Client: How does a binder cover a site where arginines and lysines sit beside greasy side chains? My target is a plasmid stabilization system protein from Duganella.

Target sequence: MKTRKVIVLDVARADFRKIKRHVKRDFGDLVWDEVNAEFKESIRKIGLNAEGGKNFTELEGVGGENFRMRLVRQTKVVYEFDDEKVLVHMFIHSNMDFRSHLFQRLFDI

Starting minibinder: MEETFEILRKAYEKAEERLKNPKLEKEAREAYERAKRKVEKAIKEGDEEKLRKLALKLEEAFDLAGDDDAQAATFIAQIQ

Structure prediction before any mutation:
């Protein structure tokens, strides 16, 4: 297995902030601590074994054939990788409309 | 601004805590020291927007990395 640096892109950081705000508002700080512990573990696992993520096929029609994902509770952590690094592109919560999220990403320049 | 300074204080203290590890790898040591200097500089300059932006970025870096020093170094390096 090849260890890789994990880079979280700015647009994915914005996703992460929204999720943090949502979880703290609706479930409180203790639940956020539990959820974030799982996010931290997922990031570490992606860096240790990027090939271990599931294929993320929802982007195949828009040029995303090499995207992978790991599930953290109801959030998909969507990433791609090469031999040296991982790029985390999105955190997609199951309550979000994927089509709307993708639209915002593609037209939010 | 009280919240922003509290976040920056916690980030500074976290970096100091991690720096106490004598076996800390060079890249992580440099990243934590740089984070401390960024906090010190931002406070000295007193620019409210820069302070808020730095606090947000550091909080996210530590949220995502936790105690994984190598990962923290990567995330801190992304901070301008």
């Amino acid at each position: 297995m090849k260890t890789r640096k994990v880079i979280v892109l700015d647009v994915a950081r914005a996703d992460f902030r929204k999720i943090k705000r949502h979880v703290k508002r609706d479930f409180g700080d203790l639940v956020w601590d539990e959820v974030n512990a799982e996010f931290k573990e997922s990031i570490r696992k992606i860096g240790l074994n990027a090939e271990g993520g599931k294929n993320f096929t929802e982007l195949e029609g828009v040029g995303g054939e090499n995207f992978r994902m790991r599930l953290v509770r109801q959030t998909k952590v969507v990433y791609e990788f090469d031999d040296e690094k991982v790029l985390v592109h999105m955190f997609i919560h199951s309550n979000m409309d994927f089509r709307s999220h993708l639209f915002q990403r593609l037209f939010d320049i | 601004m009280e919240e922003t300074f509290e976040i920056l204080r916690k980030a500074y203290e976290k970096a100091e805590e991690r720096l106490k590890n004598p076996k800390l790898e060079k890249e992580a040591r440099e990243a934590y020291e740089r984070a401390k200097r960024k906090v010190e500089k931002a406070i000295k300059e007193g620019d409210e927007e820069k302070l808020r932006k730095l606090a947000l970025k550091l909080e996210e870096a530590f949220d995502l990395a936790g105690d994984d020093d190598a990962q923290a170094a990567t995330f801190i390096a992304q901070i301008q």

Consultant: It must bury oily surface without stranding charges away from water. All structures and effects here come from comparing computed models, not from measurement. Edited residues are the binder's; those they touch are the target's.

Client: Leu56 rests against target Arg17, Asp68 grazes Arg44, and Phe75 covers Val8. Is p.Leu56Val + p.Asp68Met + p.Phe75Asn predicted to lose affinity?

Consultant: Yes, predicted affinity is lost, with no reliable placement. Polar asparagine probably covers valine poorly.

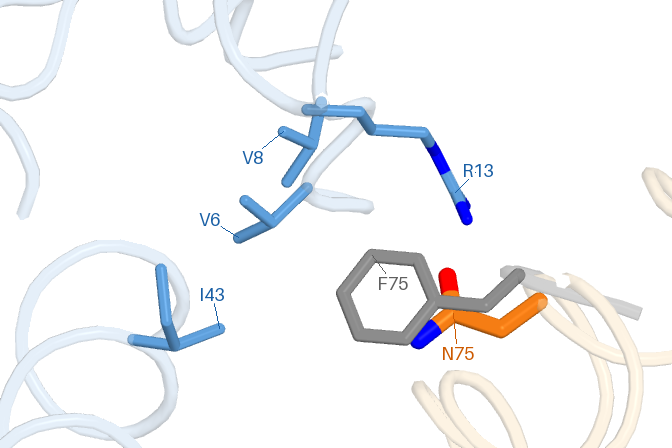
The p.Phe75Asn edit on the earlier pose, old side chain gray and new orange, with target Val6, Val8, Arg13 and Ile43 blue. Each close-up shows one of several predicted models, with close polar atoms joined by dashes; the description keeps to bonds found in a majority of the models.

Client: Leu64 meets target Phe16, and Phe75 meets Val8. Should p.Leu64Val + p.Phe75Tyr be expected to bind less well than the running best?

Consultant: Yes, less well in the model, and its position is uncertain. A shorter side chain or an added hydroxyl may spoil hydrophobic packing.

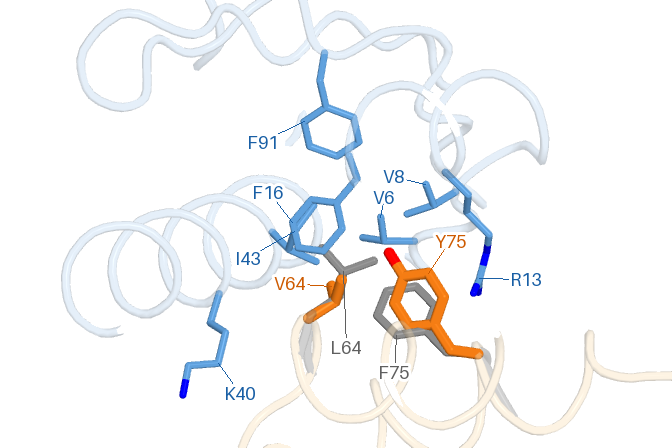
Overlaid on the earlier pose, p.Leu64Val + p.Phe75Tyr near target Val8 and Phe16.

Client: Glu60 pairs with target Arg13 and Arg17, Asp63 with Lys20, and Phe75 covers Val8. Does modelled p.Glu60Asp + p.Asp63Val + p.Phe75Leu hold on as well as before?

Consultant: No, it is predicted to hold less well, without a clear pose. Removing the charge facing Lys20 may contribute.

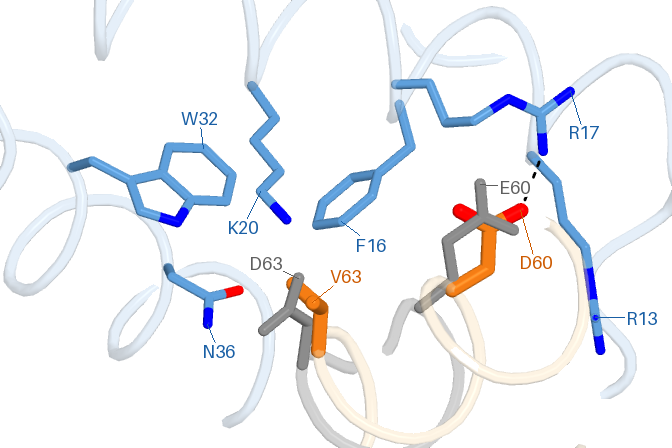
Edits p.Glu60Asp + p.Asp63Val beside target Arg13, Arg17 and Lys20.

Client: Glu59 and Asp63 form salt bridges with target Lys20, while Gly66 brushes Lys40. Does p.Glu59Lys + p.Asp63Pro + p.Gly66Ala strengthen or weaken the modelled complex?

Consultant: It weakens the predicted complex, leaving contacts unresolved. Lysine could repel Lys20, and proline could distort the binder's third helix.

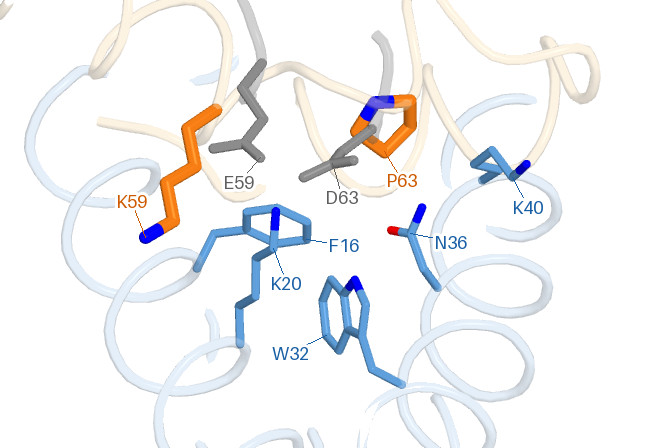
Edits p.Glu59Lys + p.Asp63Pro on the earlier pose, near target Lys20 and Asn36.

Client: Glu59 pairs with target Lys20, Phe75 covers Val8, and Gln78 hydrogen-bonds to Arg13. Does p.Glu59Lys + p.Phe75His + p.Gln78Glu lose predicted affinity?

Consultant: Yes, computed affinity falls, and placement is unsure. Charge reversal and a more polar ring are both suspects.

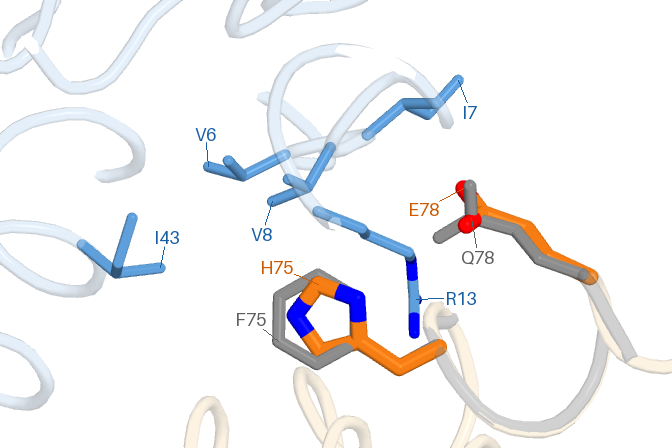
Edits p.Phe75His + p.Gln78Glu on the earlier pose, near target Val8 and Arg13.

Client: Leu64 touches target Phe16, and Gln78 bonds to Arg13. Is p.Leu64Ile + p.Gln78Tyr predicted to bind less well?

Consultant: Yes, less well, with no dependable arrangement. Isoleucine branches nearer the backbone and tyrosine is bulky, so either might fit poorly.

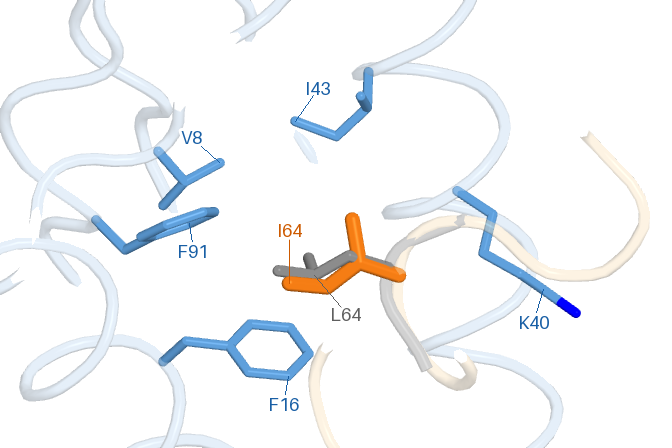
Edit p.Leu64Ile on the earlier pose, near target Val8 and Phe16.

Client: Asp63 contacts target Phe16, Lys20 and Asn36, and Ala65 grazes Lys40. Is p.Asp63Glu + p.Ala65Ile expected to hold on as well?

Consultant: No, its predicted hold is weaker and its pose unsettled. Charge is preserved, which suggests a problem of length or bulk.

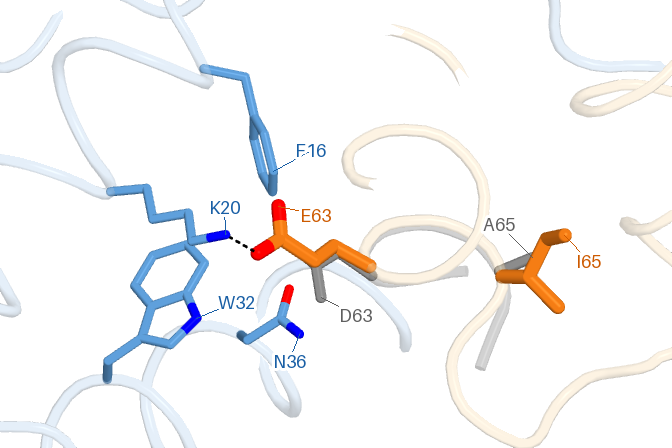
Edits p.Asp63Glu + p.Ala65Ile with target Phe16, Lys20 and Asn36.

Client: Gln71 hydrogen-bonds to target Val6's backbone and leans on Ile43, while Phe75 covers Val8. Does p.Gln71Arg + p.Phe75Val strengthen or weaken the predicted complex?

Consultant: Weakens it, with no trustworthy docking. Arginine may forfeit that bond, and valine offers less surface than phenylalanine.

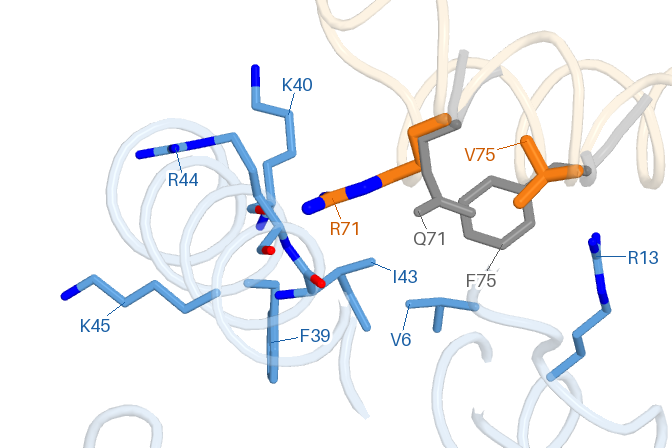
Edits p.Gln71Arg + p.Phe75Val on the earlier pose, near target Val6 and Ile43.

Client: Glu59 pairs with target Lys20, Ala61 skims Arg13, and Gln71 bonds to Val6. Does p.Glu59Arg + p.Ala61Arg + p.Gln71Val lose computed affinity?

Consultant: Yes, predicted affinity drops, and contacts are uncertain. The arginines would face positive charges, and valine's side chain cannot hydrogen-bond.

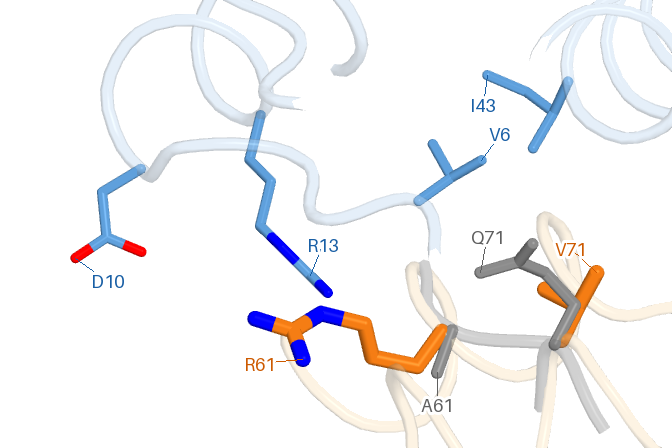
Edits p.Ala61Arg + p.Gln71Val on the earlier pose, near target Val6 and Arg13.

Client: Leu56 lies against target Arg17, and Leu64 against Phe16. Does modelled p.Leu56Met + p.Leu64Ala bind less well?

Consultant: Yes, the prediction is poorer, with no firm placement. Alanine may leave a hollow beside Phe16.

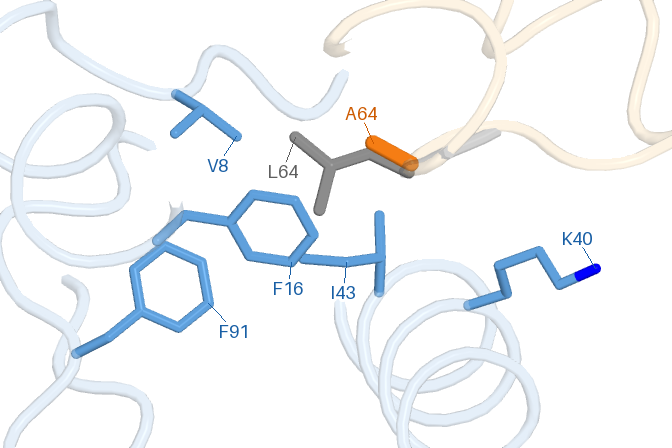
Edit p.Leu64Ala on the earlier pose, near target Phe16 and Ile43.

Client: Gln71 and Gln78 hydrogen-bond to target Val6 and Arg13, respectively. Is p.Gln71Ile + p.Gln78Asp predicted to hold on as well?

Consultant: No, less well, and its orientation is doubtful. Isoleucine lacks glutamine's amide, and aspartate may be too short.

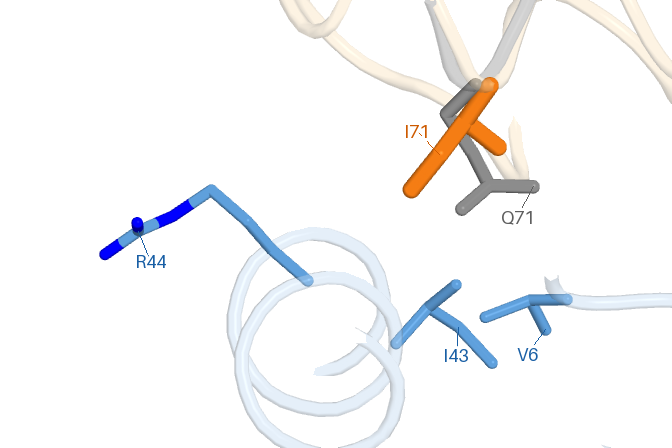
Edit p.Gln71Ile beside target Val6, Ile43 and Arg44.

Client: Glu60 bridges target Arg13 and Arg17, and Gln71 reaches Val6. Does p.Glu60Leu + p.Gln71Asn strengthen or weaken the computed complex?

Consultant: Weakens it, and no convincing pose emerges. Leucine cannot form salt bridges, and asparagine may fall short of Val6.

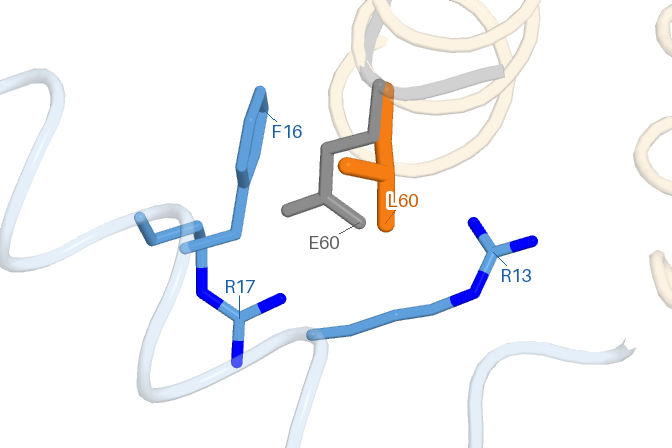
Edit p.Glu60Leu on the earlier pose, near target Arg13 and Arg17.

Client: Binder Glu17 has no steady partner, Glu60 bridges target Arg13 and Arg17, and Gly66 brushes Lys40. Does p.Glu17Ser + p.Glu60Asp + p.Gly66Leu lose predicted affinity?

Consultant: Yes, modelled affinity is lost, along with any definite placement. The binder's loop may need glycine's flexibility. The start remains the running best.

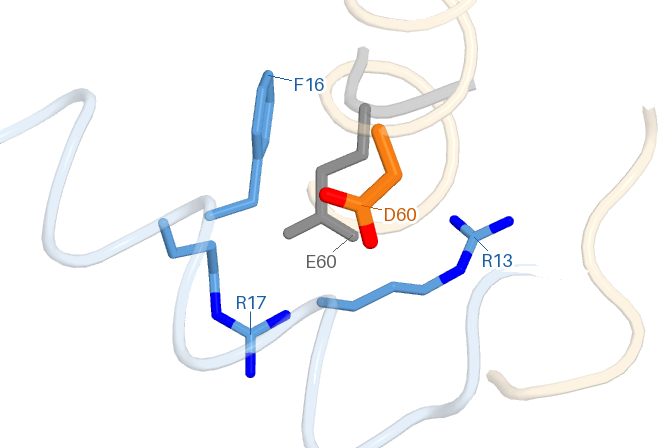
Edit p.Glu60Asp on the earlier pose, near target Arg13 and Arg17.

Client: Lys57 grazes target Arg13, Glu60 bridges Arg13 and Arg17, and Thr74 skims Lys5, Val6 and Ile7. Is p.Lys57Asn + p.Glu60Asp + p.Thr74Val predicted to bind less well?

Consultant: No, it is predicted to bind far better and becomes the running best. Asn57 makes a backbone hydrogen bond with Arg13, Asp60 keeps only the Arg17 bridge, and Val74 nestles against Lys5. Removing a positive charge near Arg13 and adding nonpolar contact may help. No edit is isolated, and p.Glu60Asp also appears in losing variants.

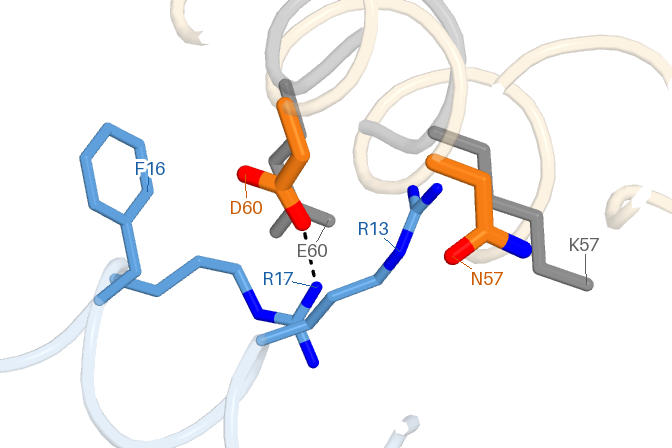
Edits p.Lys57Asn + p.Glu60Asp beside target Arg13, Phe16 and Arg17.

Client: Asp63 contacts target Phe16, Lys20 and Asn36, and Gly66 brushes Lys40. Is p.Asp63Asn + p.Gly66Ser expected to hold on as well?

Consultant: No, its predicted hold is far weaker, with no secure pose. Asparagine keeps the shape but not the charge, implicating the Lys20 bridge, though the loop also changes.

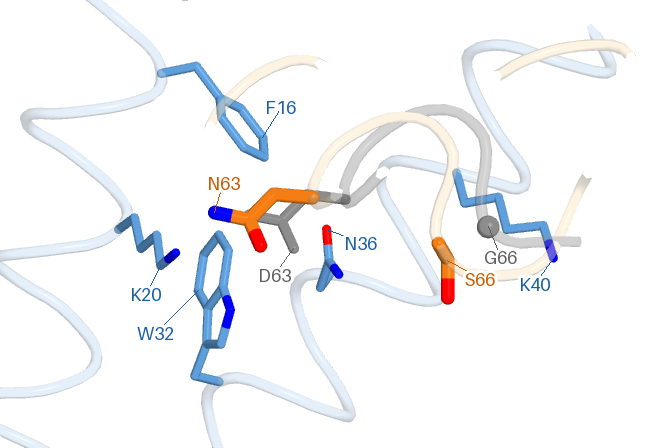
Edits p.Asp63Asn + p.Gly66Ser beside target Lys20, Asn36 and Lys40.

Client: Glu59 pairs with target Lys20, and Gly66 skims Lys40. Does p.Glu59Gly + p.Gly66Asn strengthen or weaken the modelled complex?

Consultant: It greatly weakens the predicted complex, whose geometry is unclear. Glycine removes an acid and may loosen the helix.

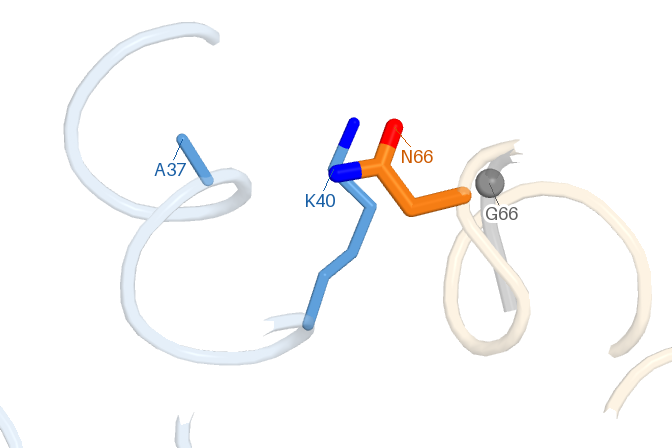
Edit p.Gly66Asn on the earlier pose, near target Ala37 and Lys40.

Client: Glu59 pairs with target Lys20, and Asp60 with Arg17. Does p.Glu59Asn + p.Asp60Asn lose computed affinity?

Consultant: Yes, predicted affinity falls sharply, without a reliable fit. Neutral amides probably cannot replace these salt bridges.

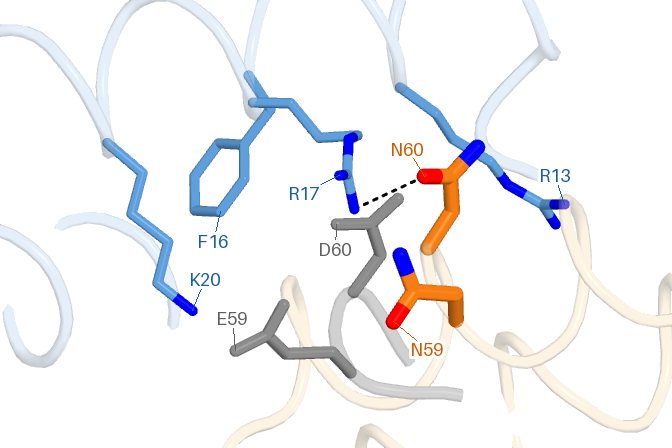
Edits p.Glu59Asn + p.Asp60Asn beside target Arg17 and Lys20.

Client: Binder Glu25, in a loop, has no steady partner, and Ala61 grazes target Arg13. Is p.Glu25Lys + p.Ala61Tyr predicted to bind less well?

Consultant: No, predicted binding improves, making this the running best. Tyr61 lies against Arg13, which also gains a hydrogen bond from Asn57 and a salt bridge from Asp60. The ring may steady that arginine. Lys25 makes no lasting contact, but its contribution cannot be excluded.

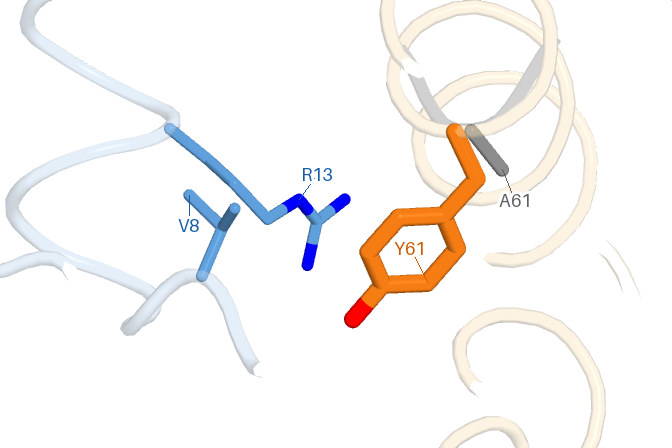
Edit p.Ala61Tyr beside target Val8 and Arg13.

Client: Glu59 pairs with target Lys20, and Tyr61 rests on Arg13. Does modelled p.Glu59Arg + p.Tyr61Phe hold on as well?

Consultant: No, it is predicted to hold far less well, with contacts undetermined. Repulsion from Lys20 is plausible, so the tyrosine hydroxyl's importance stays open.

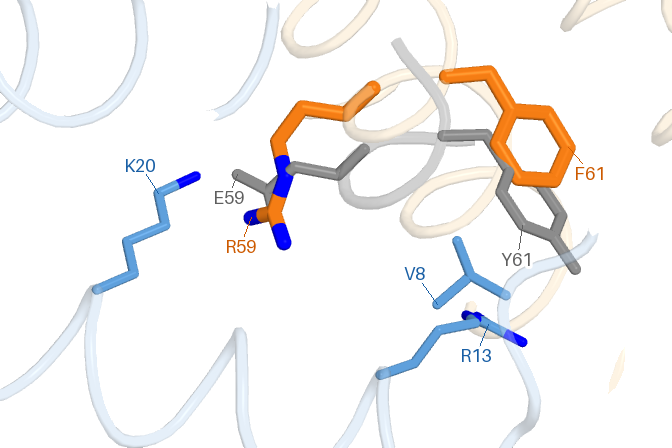
Edits p.Glu59Arg + p.Tyr61Phe on the earlier pose, near target Arg13 and Lys20.

Client: Which design is best overall?

Consultant: The one carrying p.Glu25Lys + p.Lys57Asn + p.Glu60Asp + p.Ala61Tyr + p.Thr74Val. It is predicted to bind far better than the start, with a confidently modelled interface.

Final sequence: MEETFEILRKAYEKAEERLKNPKLKKEAREAYERAKRKVEKAIKEGDEEKLRKLALNLEDYFDLAGDDDAQAAVFIAQIQ

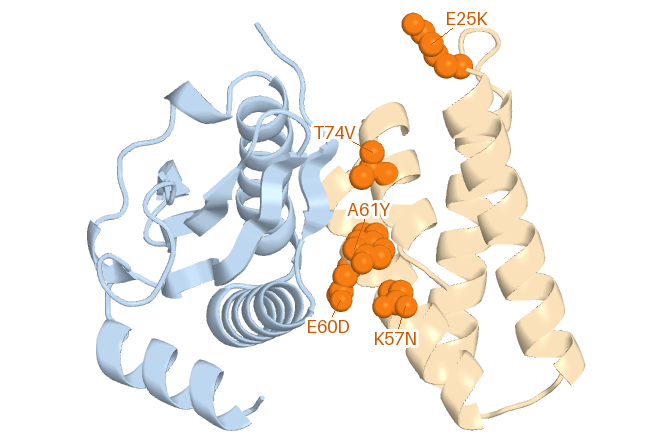
The final complex, target pale blue and binder pale orange, with side chains changed from the start as orange spheres.

Client: What does this target want from a binder?

Consultant: The predictions favor an acidic third helix, with Glu59 and Asp63 facing target Lys20 and Asp60 bridging Arg13 and Arg17. Binder Asn57 and Tyr61 offer Arg13 a hydrogen bond and an aromatic surface.

They also favor nonpolar packing: binder Leu56 on target Arg17, Leu64 on Val8 and Phe16, and, from the fourth helix, Val74 on Lys5 and Phe75 on Val8. Binder Gln71 supplies an amide long enough to reach target Val6's backbone.

They disfavor neutralizing or reversing those acids, shrinking the hydrophobic contacts or making them polar, and replacing binder Gln71 or Gly66. Since every variant combines edits, each single-position preference remains an inference.